Student: The target is a NIPSNAP domain-containing protein, with this sequence: MLVEQRTYWLKPGSVSTFLSLYEAEGLAIQAGALGRLLGYYFSETGDLNRVIQLWGFDSFEDRTRRKAILSGNPQWKSFVGRAGSMIERQSTELLTPAPFSPVS

The starting antibody Fv is: VH: QVQLVQSGAEVKKPGASVKVSCKAFGYTFTDDYIHWVRQAPGQGLEWVGWIKPRRDRTRYAQKFQGRVTMTRDTSISTAYMELSRLRSDDTAVYYCARATPEIFTELQSWGQGTMVTVSS VL: DIQMTQSPSSVSASVGDRVTIACQASQYIYNFLNWYQQRPGKAPQLLIYAASRLQSGVPSRFSGSGSGTDFTLTINSLQPEDFATYYCQQYYSVPWTFGGGTKLEIK

Tutor: Every structure and binding outcome here is a prediction from a modeled interface, not a measurement.

Student: Numbering each chain sequentially, if heavy Y33H is made, would you expect a stronger or weaker binder?

Tutor: Much weaker, by prediction. Heavy Y33, in CDR-H1, lies against target E23 and hydrogen bonds to it. With histidine, no reliable binding pose emerges, perhaps because the shorter side chain cannot reach as far as the tyrosine hydroxyl. Tyrosine stays.

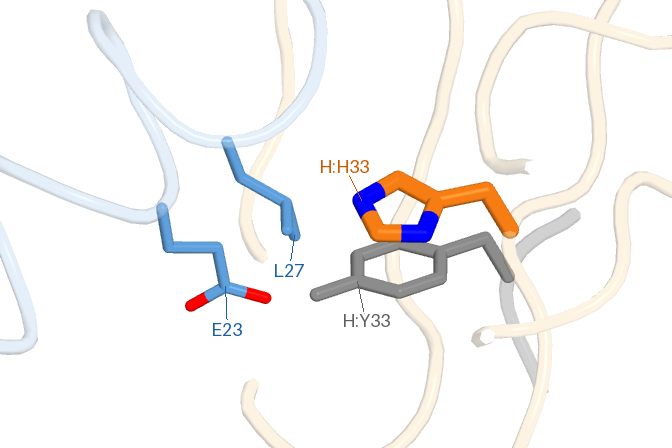
Heavy Y33H is shown near target E23 and L27, with the old side chain gray, the new one orange and target residues blue. Dashes in these pictures mark polar contacts in a single prediction; the text goes by what most predictions agree on, which may be fewer bonds.

Student: Is the light Y30L mutant predicted to bind more strongly?

Tutor: No, it is predicted to bind far more weakly. Light Y30, in CDR-L1, rests on target I69, and the mutant cannot be placed with confidence. Leucine is hydrophobic too, so the ring's broad shape may be what matters. The starting design stands.

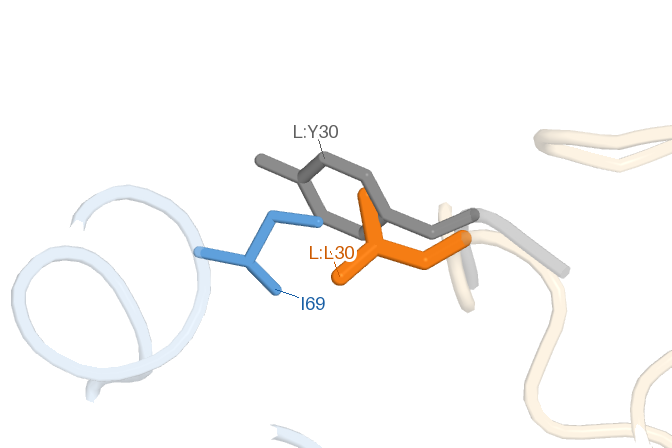
Light Y30L is shown with target I69, with the mutant laid onto the earlier design's pose.

Student: Is light V94Y a stronger predicted binder than the best design so far?

Tutor: No, it models as far weaker and is dropped. Light V94, in CDR-L3, hydrogen bonds to target Q75 through its backbone. Tyrosine has the same backbone, yet the pose becomes uncertain, which suggests its ring does not fit.

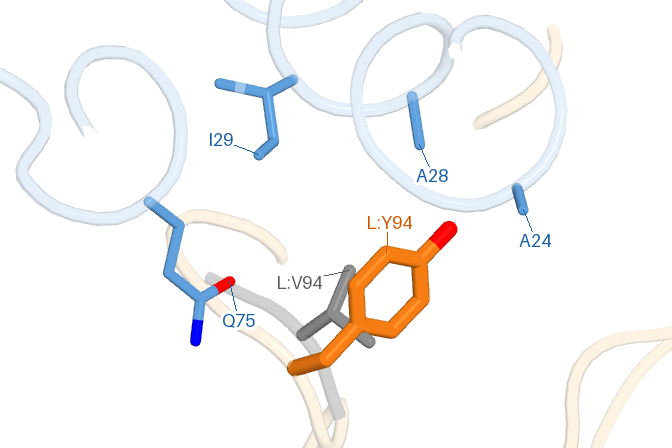
Light V94Y is shown with target A24, A28, I29 and Q75.

Student: Would you expect heavy I103Y to strengthen or weaken binding?

Tutor: Strengthen it, according to the prediction. Heavy I103, in CDR-H3, has no consistent contact with the target, whereas tyrosine lies against target R36 and hydrogen bonds to it. Tyrosine plausibly suits arginine by offering both a flat face and a polar tip. This becomes the best design so far.

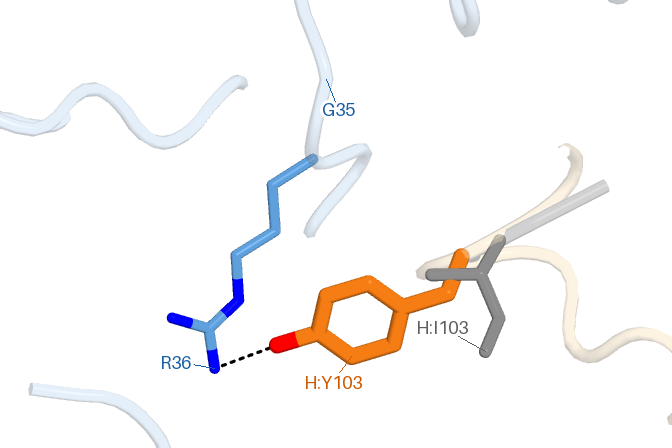
Heavy I103Y is shown with target G35 and R36.

Student: From there, is heavy Y103S predicted to bind more strongly?

Tutor: No, far more weakly in the model. The tyrosine's contacts with target R36 give way to an uncertain pose. Serine keeps a hydroxyl, but probably holds it too close to the backbone, and it has no ring. Tyrosine stays.

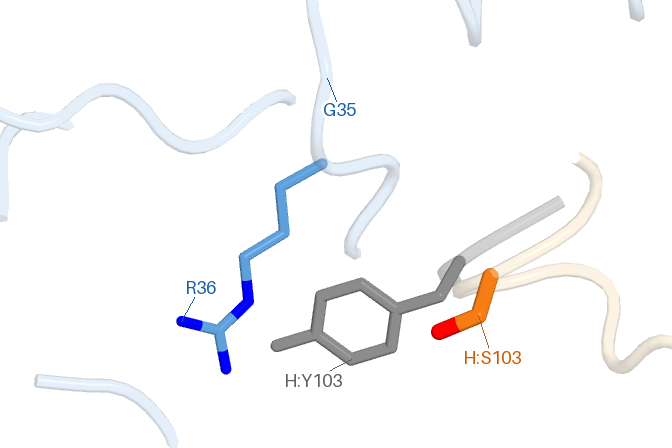
Heavy Y103S is shown with target G35 and R36.

Student: Does heavy F104W outdo the best design so far?

Tutor: No, predicted binding is much weaker. Heavy F104, in CDR-H3, sits against target L27 and A28, while the mutant has no dependable pose. That helical surface may lack room for tryptophan's larger ring system, so phenylalanine is kept.

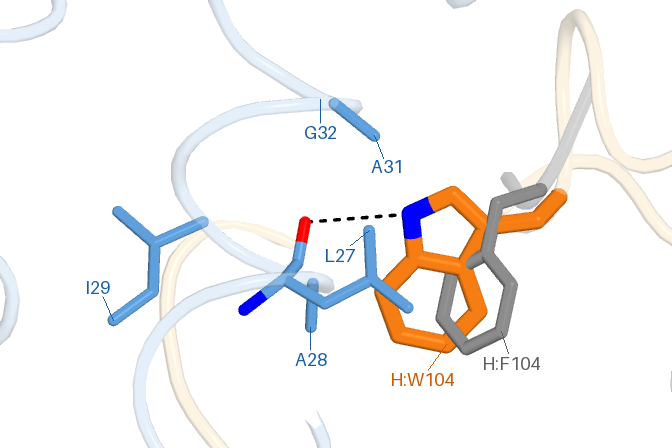
Heavy F104W is shown with target L27, A28, I29, A31 and G32.

Student: With heavy Y103H, would you call the result stronger or weaker?

Tutor: Much weaker, as computed. Where tyrosine engages target R36, histidine leaves the complex without a trustworthy arrangement. A polar ring alone seems insufficient, and tyrosine's particular size and reach may be what counts. It remains in place.

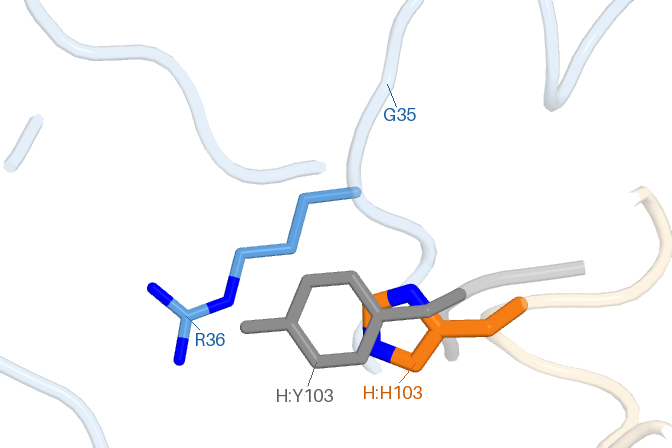
Heavy Y103H is shown with target G35 and R36.

Student: Is heavy K52N predicted to bind more strongly?

Tutor: Yes, the prediction is stronger, and the mutation is carried forward. Heavy K52, in CDR-H2, only grazes target E23, but asparagine hydrogen bonds to it. Lysine's charge looks apt for a glutamate, yet heavy Y33, W50 and R57 already surround this one, and a short neutral donor may fit among them better.

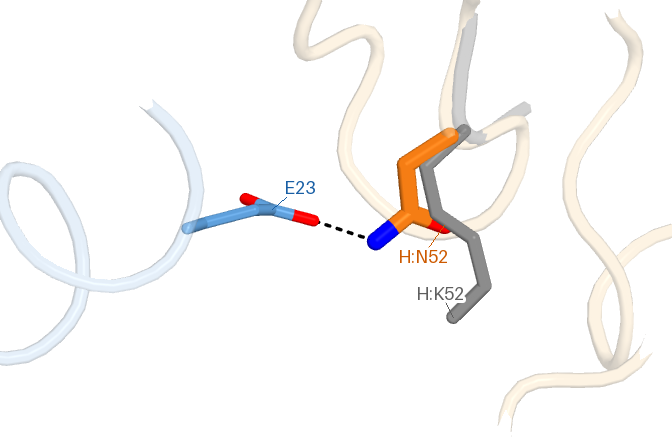
Heavy K52N is shown with target E23.

Student: Is light R53W expected to be stronger than the best design so far?

Tutor: No, about equivalent in the model. Light R53, in CDR-L2, forms a salt bridge with target D58, and tryptophan makes no lasting contact. The bridge apparently adds little, as is common for charge pairs exposed to water. Arginine is retained.

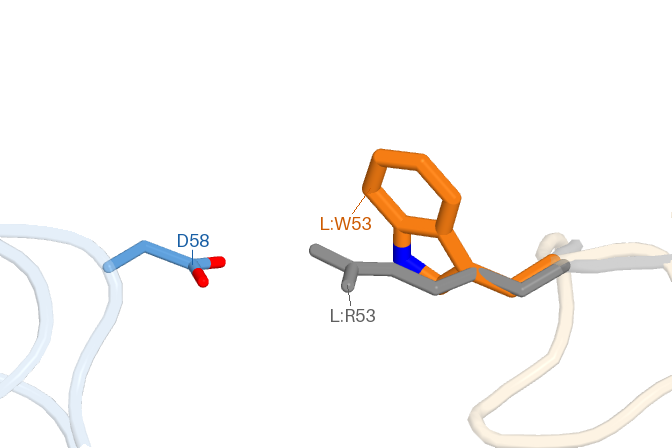
Light R53W is shown with target D58.

Student: If light N31D is made, is the result stronger or weaker?

Tutor: Stronger, by prediction. Light N31, in CDR-L1, has no steady partner, while aspartate forms a salt bridge with target R65. The two side chains are nearly the same size, so the new charge is the likely cause. This mutation is kept too.

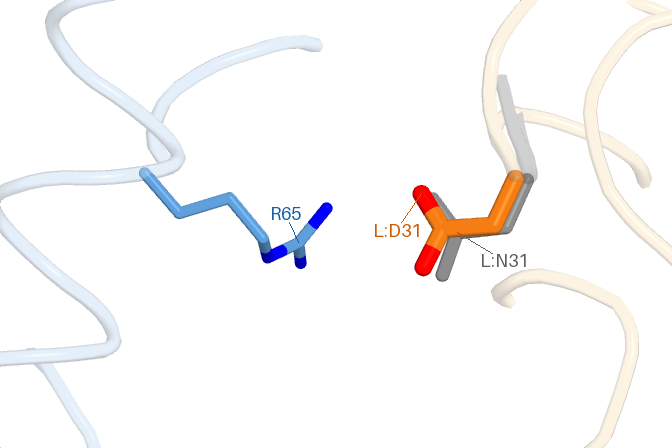
Light N31D is shown with target R65.

Student: Is heavy E106R predicted to bind the target more strongly?

Tutor: Yes, it models as stronger and becomes the best design so far. Neither glutamate nor arginine at this CDR-H3 position touches the target consistently, so the contacts do not explain the gain. An effect on loop shape or overall charge is only a guess.

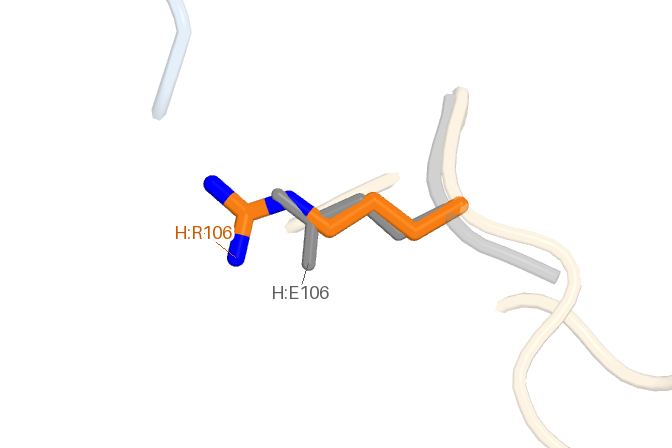
Heavy E106R is shown with no target residue close enough to draw.

Student: Does heavy E102Y improve on that design?

Tutor: No, its predicted binding is weaker. Heavy E102, in CDR-H3, lies along target R36, forms a salt bridge with it, and shares a backbone-to-backbone hydrogen bond with target L37. Tyrosine keeps the backbone bond and touches target R36 and L38, but the bridge goes, as does the hydrogen bond from heavy Y103 to target R36. The added packing seems not to repay those losses, so glutamate stays.

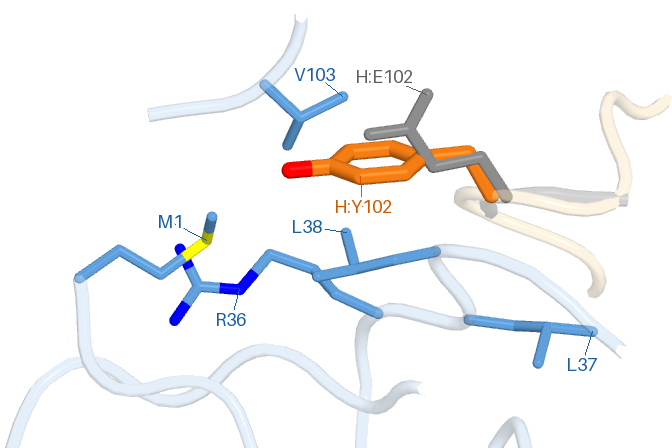
Heavy E102Y is shown with target residues including R36, L37 and L38.

Student: Would you expect light D31E to be stronger or weaker?

Tutor: Neither; the prediction is comparable to before. Glutamate preserves the salt bridge with target R65, suggesting that either length of acid works. Elsewhere, heavy R59 gains contact with target A24, and light S93 loses its hydrogen bond to target Q75. Aspartate is retained.

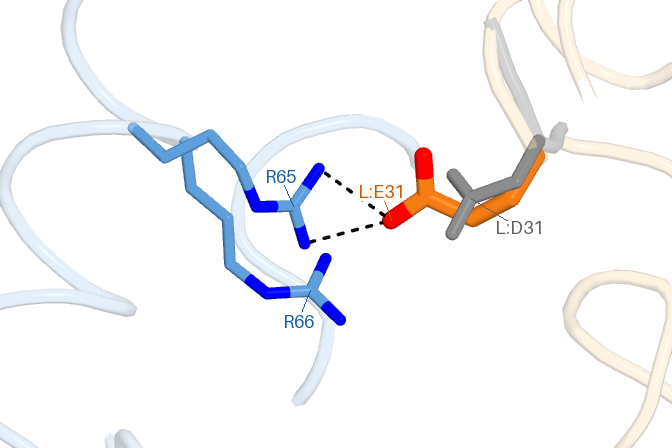
Light D31E is shown with target R65 and R66.

Student: Is light V94T predicted to bind more strongly?

Tutor: No, it looks comparable in the model, and valine stays. Threonine keeps the backbone hydrogen bond to target Q75 and adds one from its side chain, but light S93 loses its own bond to that residue, which may cancel the benefit. Unlike tyrosine, threonine is close to valine in shape, probably explaining why it is tolerated.

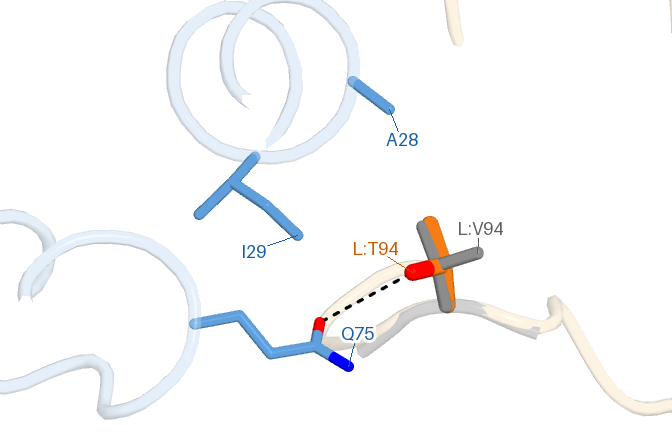
Light V94T is shown with target A28, I29 and Q75.

Student: Is light D31W a stronger predicted binder than the best design so far?

Tutor: No, it computes as roughly equivalent and is not adopted. The salt bridge with target R65 disappears, while tryptophan spreads over target R65, R66 and I69, and heavy R59 gains contact with target A24. Broad packing may substitute for the charge pair here.

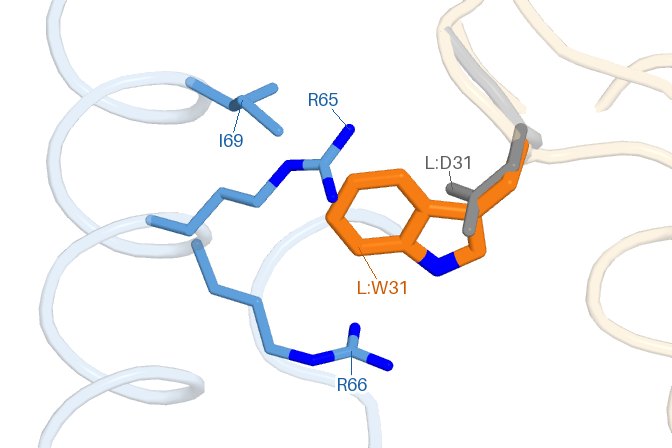
Light D31W is shown with target R65, R66 and I69.

Student: And would light D31K be stronger or weaker?

Tutor: Weaker, by prediction. Lysine gives up the bridge with target R65 and finds no stable contact in return, possibly because like charges repel. Light Y28 comes to rest on target I69, but light S93 loses its hydrogen bond to target Q75. Aspartate stays.

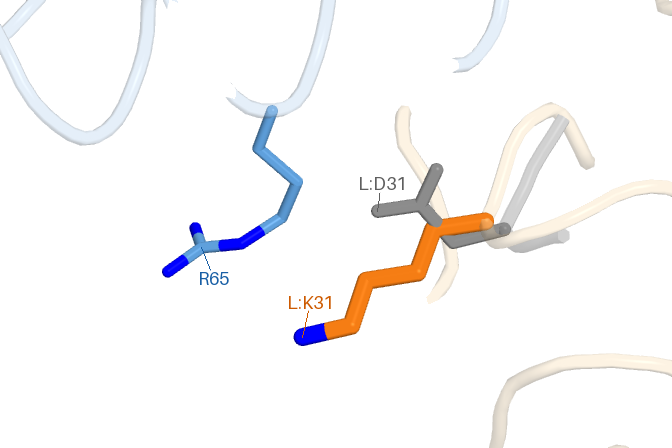
Light D31K is shown with target R65.

Student: Which design is best overall?

Tutor: The one carrying heavy K52N, I103Y and E106R with light N31D. Its predicted binding is far stronger than the starting design's, and its interface is modeled with confidence. Its sequence is: VH: QVQLVQSGAEVKKPGASVKVSCKAFGYTFTDDYIHWVRQAPGQGLEWVGWINPRRDRTRYAQKFQGRVTMTRDTSISTAYMELSRLRSDDTAVYYCARATPEYFTRLQSWGQGTMVTVSS VL: DIQMTQSPSSVSASVGDRVTIACQASQYIYDFLNWYQQRPGKAPQLLIYAASRLQSGVPSRFSGSGSGTDFTLTINSLQPEDFATYYCQQYYSVPWTFGGGTKLEIK

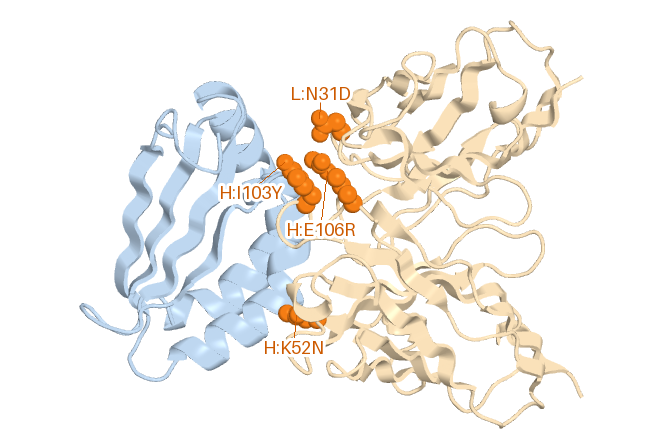
The whole final complex is shown with the target pale blue, the binder pale orange and the side chains that differ from the start as orange spheres.

Student: What does this target want from a binder?

Tutor: The predictions favor well-fitted partners for its charged residues. Target E23 takes hydrogen bonds from tyrosine at heavy 33 and asparagine at heavy 52, alongside packing from heavy W50 and a salt bridge from heavy R57. Target R36 is best served by glutamate at heavy 102 together with tyrosine at heavy 103. Near target R65, light 31 does about equally well with either acid or tryptophan. Arginine is favored over glutamate at heavy 106, for unclear reasons, while the salt bridge from light R53 seems dispensable.

On the target's helices, the predictions favor particular shapes: phenylalanine at heavy 104 against target L27 and A28, tyrosine at light 30 against target I69, and a small branched residue at light 94 beside target Q75. They argue against smaller replacements for the tyrosines at heavy 33, heavy 103 and light 30, extra bulk at heavy 104 or light 94, trading the acid at heavy 102 for a ring, and a positive charge at light 31.